# Interface mutations in a minibinder against a BrnT family toxin

The target is a BrnT family toxin from Pseudomonadota.

Target sequence: MWEWDDDKRQANRAKHGVDFALVEGFDWASAKTEVDLRRDYGEERFESSGLIGERLCVLVYTPRGNRRRLISLRKANAREVERWLT

Starting binder sequence: QDARELIEELMEEILELIRELIEAEEEAEEEEQGNGGGEAIDTLIDRLAILYHYLRRALQSGGPSLRTALRVAERKLRRYKRAARRIIAAARA

Computed backbone of the complex, before any changes:
Amino acid sequence: MWEWDDDKRQANRAKHGVDFALVEGFDWASAKTEVDLRRDYGEERFESSGLIGERLCVLVYTPRGNRRRLISLRKANAREVERWLT
Amino acid sequence: QDARELIEELMEEILELIRELIEAEEEAEEEEQGNGGGEAIDTLIDRLAILYHYLRRALQSGGPSLRTALRVAERKLRRYKRAARRIIAAARA
């Protein structure tokens, strides 16, 4: 179950060309997940790399009870694709 | 010849091609030869990755689907190899 801030959805579309709604198609069976330690967010954030349709995508989210709050969604770059395969 | 072995060989070929495409993309960026080919390379890398993943799942599930997976992958890889040669040449022009 997903939730998001509409302002972040619009910003993500402008920045990455990807609509948050696509996250509903994320294939968790394909996912590789890590804790996102790039900054101290005051909460745990996770980064999952996995398939949406025929594209490898990277999503950043935080748990919110029984839901996940989506923060970012983008296509994986080429080195991320290679790493996901190996 | 065992279908499993042939699929593993195709998977190695796919990974090598992905690495060649990544190297070509990085070389173009280092030499500032940006001609717009980066998006086409990224698209092809995505398609190759999906094919690799498809084959990996076929090996994990086993059984009668291996011959079908092999035939599908051989057809797609031939097409992707042709596309890769064209795109790499265009990116280096």

All structures and binding changes described here are computational predictions, and none has been checked by measurement.

## Contacts along the target's C-terminal helix

The first mutant carries R19H and E26R in binder helix 1, where Arg19 and Glu26 form salt bridges with target Glu82 and Arg79, respectively. Predicted affinity falls sharply, and the starting design remains the parent sequence. His19 hydrogen-bonds to Glu82, but Arg26 finds no steady partner, and binder Leu15 and Ile22 lose touch with target Thr86 and Arg79. Placing a positive charge near Arg79 is a plausible cause, although the mutations are not separated here.

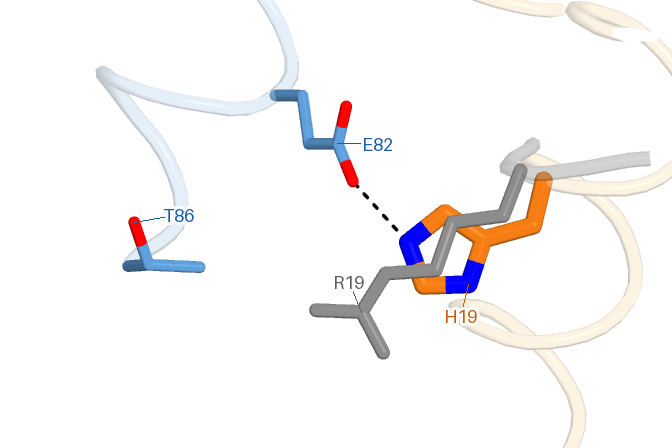
R19H beside target Glu82 and Thr86, with the old side chain in gray, the new one in orange and target residues in blue. Dashes in these pictures mark polar contacts in a single prediction; only those that persist from model to model count as bonds in the text.

The next mutant combines I18V, I50V and A93Q. Binder Ile18 grazes target Leu85, Ile50 in helix 2 rests against target Glu54, and Ala93 makes no lasting contact. Predicted binding is improved, and all three mutations enter the parent sequence. Val50 keeps the Glu54 contact, while Val18 settles against Leu85. That leucine also gains contact with binder Leu15 and a backbone hydrogen bond from Tyr52, but loses Ala49. The smaller valines may let the helices seat better, though no single mutation can be credited.

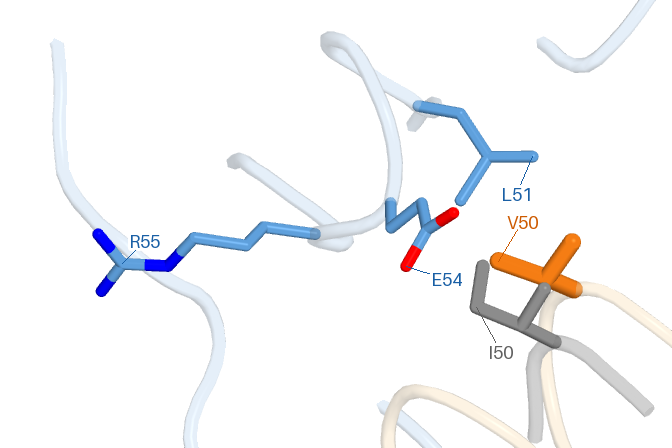
I50V with target Leu51, Glu54 and Arg55.

I22E alters a binder isoleucine that lies against target Ala78, Arg79 and Glu82. The result is a large predicted loss, and Ile22 is retained. The mutant cannot be placed reliably on the target, so its contacts are unknown. A carboxylate here probably sacrifices nonpolar packing and may also repel Glu82.

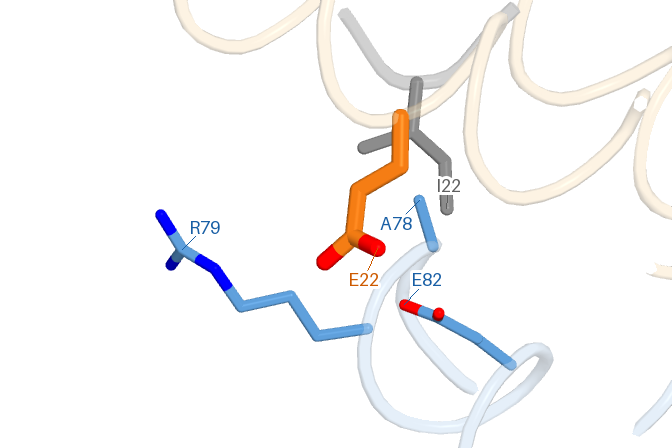
I22E with target Ala78, Arg79 and Glu82.

In binder helix 2, I45W and R56V replace an isoleucine touching target Val81 and an arginine near the similarly charged target Lys32. This mutant scores far below the parent sequence and is discarded. No dependable bound arrangement emerges. Tryptophan may be too bulky for the space beside Val81, but its effect is not isolated from that of R56V.

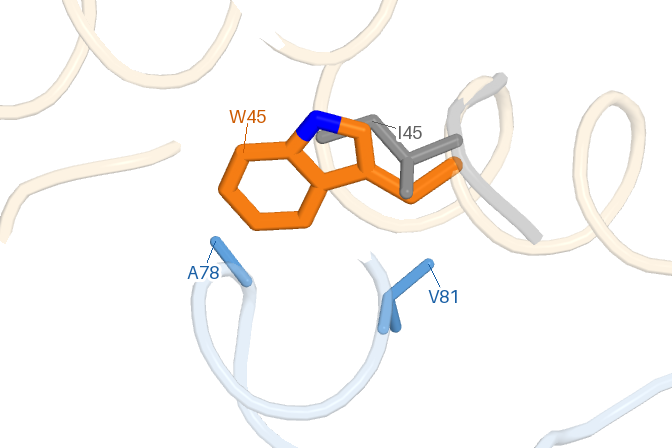
I45W with target Ala78 and Val81.

## Polar contacts around target Glu54, Lys32 and Arg79

E26M, R47L and R56K change three charged binder residues. Glu26 pairs with target Arg79, Arg47 pairs with target Glu54, and Arg56 lies near target Lys32. Predicted binding is reduced, so the parent sequence stands. Met26 only brushes Arg79, Leu47 leans on Glu54, and Lys56 leaves a positive charge beside Lys32. The likely cost is that salt bridges are given up without relieving the like-charge pairing.

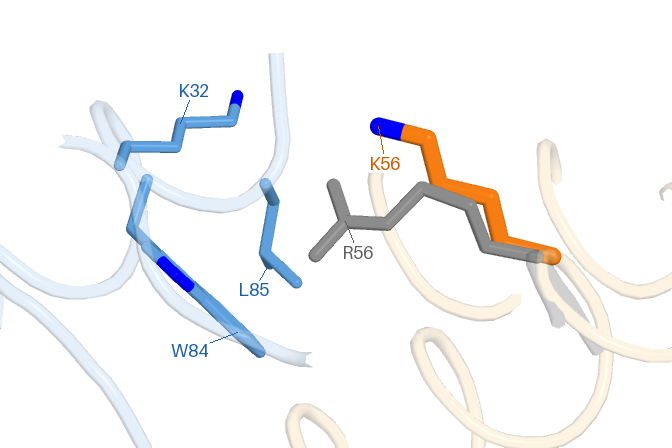
R56K with target Lys32, Trp84 and Leu85.

D46N replaces a binder aspartate that, in the parent sequence, makes only glancing contact with target Glu54 and Arg55. Predicted affinity rises, and the mutation is carried forward. Asn46 lies against Arg55 and hydrogen-bonds to the backbone of target Leu56. Asparagine is about the size of aspartate but is neutral and can donate hydrogen bonds, which probably suits a site with accessible backbone and an acidic neighbor.

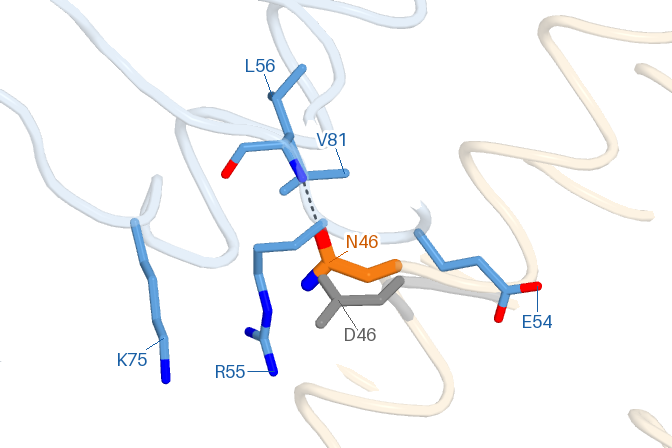
D46N with target Glu54, Arg55, Leu56, Lys75 and Val81.

## The surface from target Ala78 to Thr86

I22T, E26K and I45V are introduced together. Binder Ile22 covers target Ala78, Arg79 and Glu82, while Glu26 pairs with Arg79 and Ile45 meets target Val81. The combination is predicted to diminish binding greatly and is not kept. Thr22 hydrogen-bonds to Glu82 and Val45 touches Ala78 and Val81, but neither Thr22 nor Lys26 holds Arg79. New hydrogen bonds from binder Asp42 and Asn46 to the target backbone apparently cannot compensate. As with E26R, charge reversal is a likely contributor.

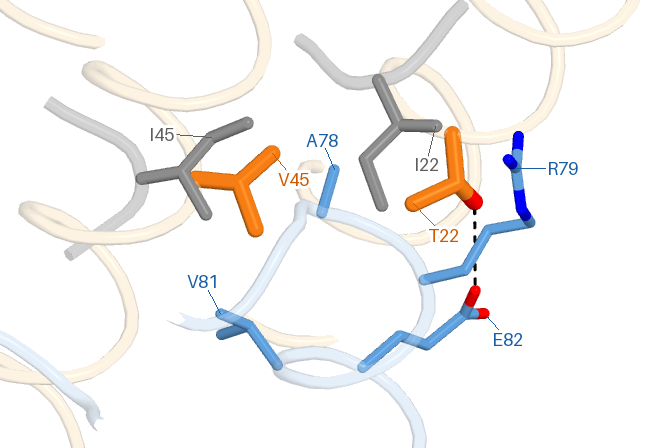
I22T and I45V with target Ala78, Arg79, Val81 and Glu82.

I22A alone shortens the same binder side chain, which spans target Ala78, Arg79 and Glu82, to a methyl group. The mutant scores below the parent sequence, and isoleucine stays. Ala22 scarcely reaches Ala78 and Arg79, although binder Val18 and Arg19 now press on Glu82 and Ile45 on Ala78. Together with I22E, this suggests that the site needs nonpolar bulk and tolerates a gap better than a negative charge.

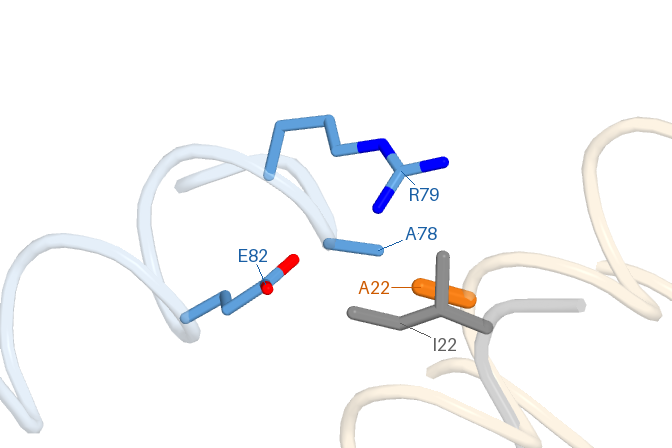
I22A with target Ala78, Arg79 and Glu82.

Another mutant carries L15K, R47H and R56Q. Binder Leu15 contacts target Leu85 and Thr86, Arg47 forms a salt bridge with target Glu54, and Arg56 hydrogen-bonds to the Leu85 backbone while lying near target Lys32. Predicted binding is essentially unchanged, and the mutant is not adopted. Lys15 keeps the Leu85 contact, His47 hardly meets Glu54, and Gln56 disengages. The lost interactions may be minor, or offset by reduced repulsion from Lys32.

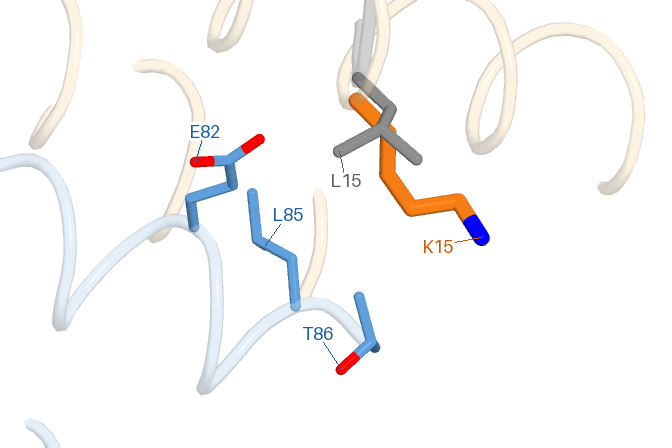
L15K with target Glu82, Leu85 and Thr86.

V18K, N46L and Y52I affect two binder residues that rest on target Leu85, Val18 and Tyr52, as well as Asn46, which engages target Arg55 and the Leu56 backbone. Predicted affinity falls steeply, and none is retained. The complex is too uncertain for contacts to be assigned. Leucine cannot make the side-chain hydrogen bonds of asparagine, and lysine may bring charge into a nonpolar contact, but either explanation is tentative.

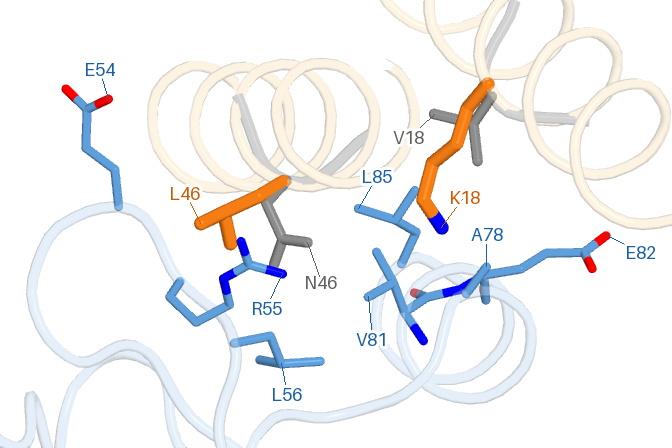
N46L and V18K, with the mutant laid onto the earlier design's pose, beside target Glu54, Arg55, Leu56, Ala78, Val81, Glu82 and Leu85.

## The patch around target Ser30, Leu51 and Trp84

L15K is next paired with H53Q. Binder Leu15 touches target Leu85 and Thr86, and His53 sits against target Ser30, Leu51 and Trp84. The pair gives a predicted gain, and both mutations join the parent sequence. Lys15 retains Leu85, Gln53 retains Ser30 and Leu51, and binder Val18 gains target Glu82, while binder Arg56 loses its hydrogen bond to Leu85. A flexible amide may suit this partly polar patch better than a ring. The earlier neutral mutant containing L15K hints that H53Q matters more, but does not establish it.

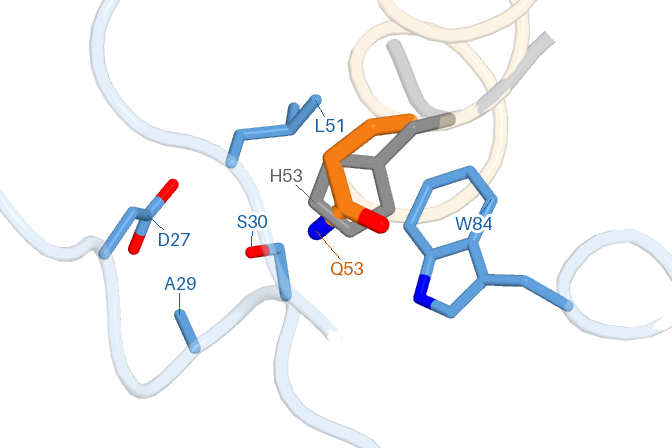
H53Q with target Asp27, Ala29, Ser30, Leu51 and Trp84.

Y52N and R56S shorten two helix 2 side chains. Binder Tyr52 lies on target Leu85 and hydrogen-bonds to its backbone, and Arg56 is close to target Lys32. The mutant scores about level with the parent sequence, which is kept. Asn52 still touches Leu85 without the hydrogen bond, and Ser56 has no stable partner. Either the original residues contribute little, or weaker contact at one site balances less repulsion at the other.

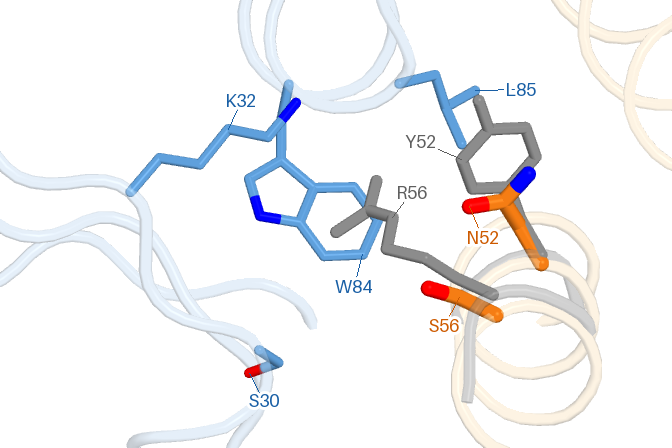
Y52N and R56S with target Ser30, Lys32, Trp84 and Leu85.

In the mutant with K15L, A49V and R56N, the replaced binder residues lie against target Leu85, against target Trp84 and near target Lys32, respectively. Predicted binding is strongly reduced, and the mutations are dropped. Leu15 regains target Thr86, Val49 touches both Trp84 and Leu85, Asn56 makes no steady contact, and binder Val18 loses target Glu82. These contacts do not explain so large a loss. One possibility is that a branched side chain at position 49 crowds a close approach to the target.

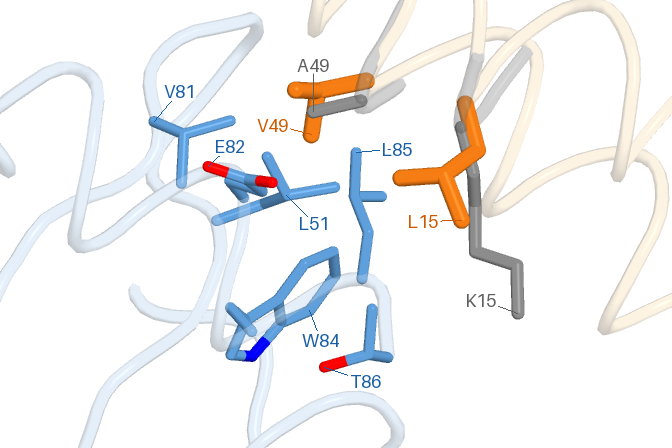
A49V and K15L with target Leu51, Val81, Glu82, Trp84, Leu85 and Thr86.

Q53V exchanges the binder glutamine adjoining target Ser30 and Leu51 for a short, branched residue. Predicted affinity falls, so Gln53 remains. Val53 keeps both neighbors and adds target Trp84, and binder Arg57 forms a salt bridge with target Asp27, but binder Ala49 parts from Trp84. The added contacts bring no net benefit, perhaps because glutamine's reach, polarity and greater helix preference count for more here.

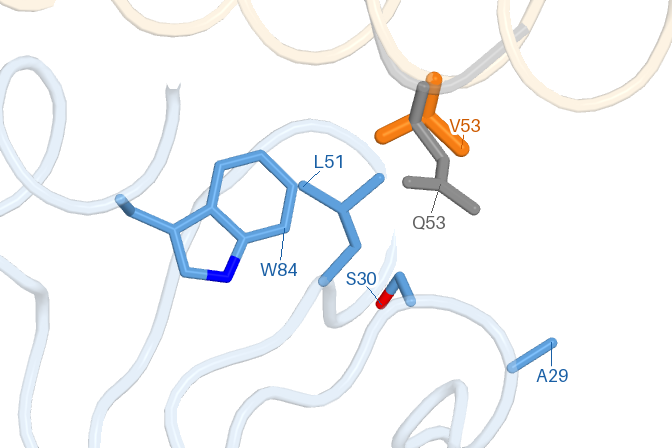
Q53V with target Ala29, Ser30, Leu51 and Trp84.

## The interface rim and the middle of binder helix 2

R47A trims a binder arginine that earlier paired with target Glu54 but has no persistent contact in the current parent sequence. Predicted binding is about the same, and the mutation is not carried forward. Ala47 likewise stays clear of the target, consistent with a peripheral position that contributes little.

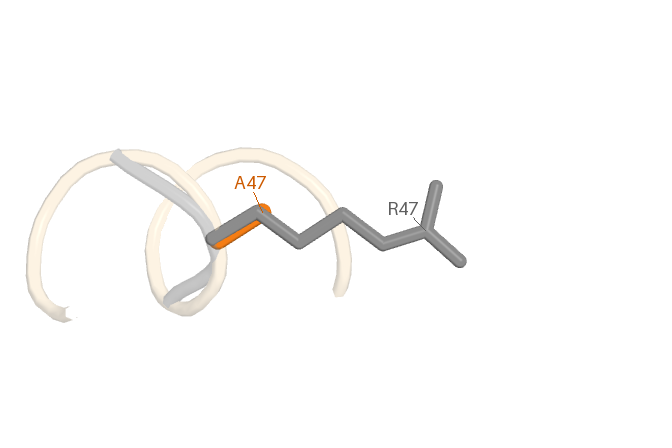
R47A, with no target residue close enough to be drawn.

K15W, R19H and R56F place rings at three basic binder positions. Lys15 touches target Leu85, Arg19 pairs with target Glu82, and Arg56 neighbors target Lys32. A large predicted loss follows, leaving the parent sequence in place. Trp15 covers target Leu85 and Thr86, His19 hydrogen-bonds to Glu82, and Phe56 finds no steady partner. The contacts offer no clear cause. Both mutants containing R19H fare poorly, but neither tests it alone.

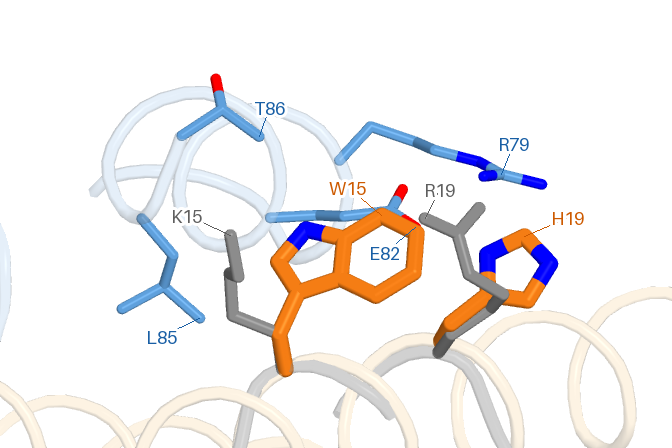
K15W and R19H with target Arg79, Glu82, Leu85 and Thr86.

R19Y, I45F and V50L are combined next. Binder Arg19 forms the salt bridge with target Glu82, Ile45 contacts target Val81, and Val50 meets target Leu51 and Glu54. The mutant scores far below the parent sequence and is set aside. Tyr19 only skims Glu82, Leu50 keeps the neighbors of valine, and Phe45 rests on target Ala78 instead of Val81. As suspected for I45W, an aromatic ring may not fit where isoleucine does.

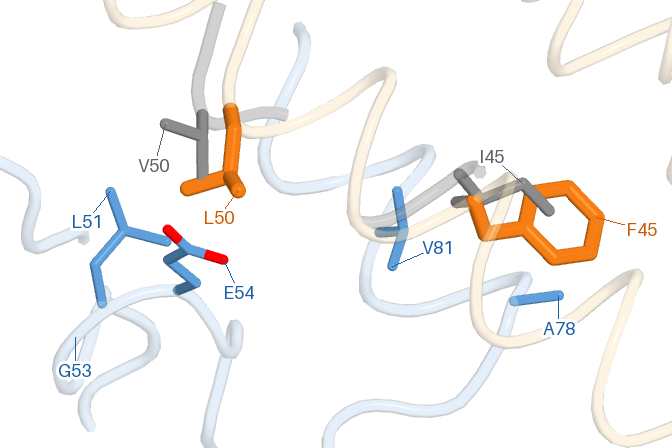
V50L and I45F with target Leu51, Gly53, Glu54, Ala78 and Val81.

R19Y by itself replaces the binder arginine paired with target Glu82. Predicted affinity holds roughly steady, and the parent sequence keeps Arg19. Tyr19 makes only marginal contact with Glu82, so this salt bridge appears dispensable. The preceding loss therefore more likely involves I45F, V50L or their combination.

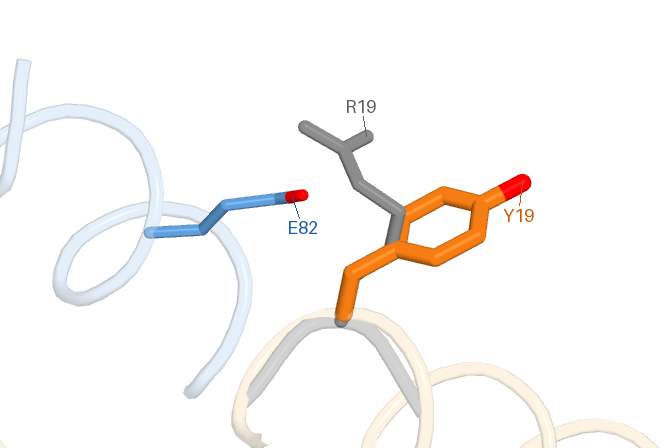
R19Y with target Glu82.

K15V, N46I and A49I introduce β-branched residues. Binder Lys15 contacts target Leu85, Asn46 engages target Arg55 and the Leu56 backbone, and Ala49 lies against target Trp84. The set is predicted to diminish binding severely and is rejected. No reliable model of the complex is obtained. Loss of the amide at position 46 and crowding at position 49 would both agree with earlier mutants, though neither effect is isolated.

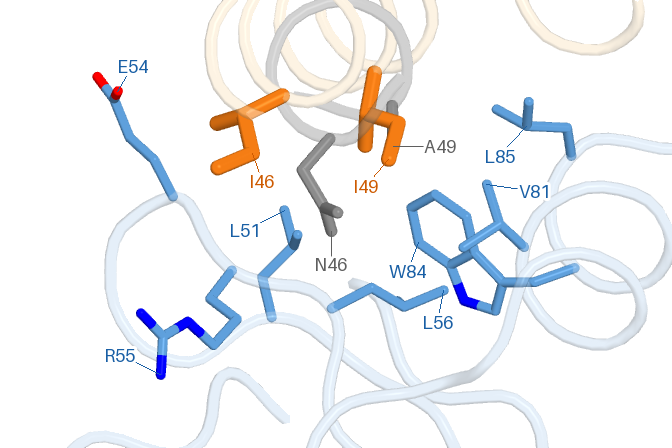
A49I and N46I with target Leu51, Glu54, Arg55, Leu56, Val81, Trp84 and Leu85.

## The interface as a whole

The best design carries L15K, I18V, D46N, I50V, H53Q and A93Q. It scores far above the starting design in predicted binding, and its interface is modelled with confidence.

Final binder sequence: QDARELIEELMEEIKELVRELIEAEEEAEEEEQGNGGGEAIDTLINRLAVLYQYLRRALQSGGPSLRTALRVAERKLRRYKRAARRIIAAARQ

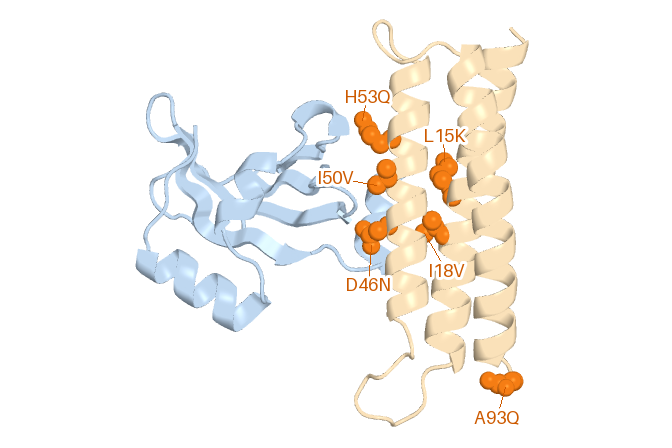
The final complex, with the target in pale blue, the binder in pale orange and side chains that differ from the start as orange spheres.

The predictions favor a binder whose two helices present modestly sized nonpolar side chains to the target's C-terminal helix. The clearest case is binder Ile22, against target Ala78, Arg79 and Glu82. Mutants with several changes also support Ile45 on target Val81, a small Ala49 on target Trp84, Val18 on target Glu82 and Leu85, and Val50 on nearby target Leu51 and Glu54.

Among polar residues, the predictions favor neutral amides at binder position 46, for the target Leu56 backbone, and at position 53, beside target Ser30 and Leu51. An acid at position 26, opposite target Arg79, also appears preferred, since every mutant lacking it scores lower, though each has other changes. Binder position 19 accepts tyrosine and position 47 accepts alanine, while positions 15, 52 and 56 tolerate some polar replacements.

The predictions argue against shrinking or charging binder Ile22 and against valine at position 53. With less certainty, because the evidence comes from combined mutations, they also disfavor a positive charge at 26, aromatic bulk at 45, a nonpolar residue at 46 and branched side chains at 49.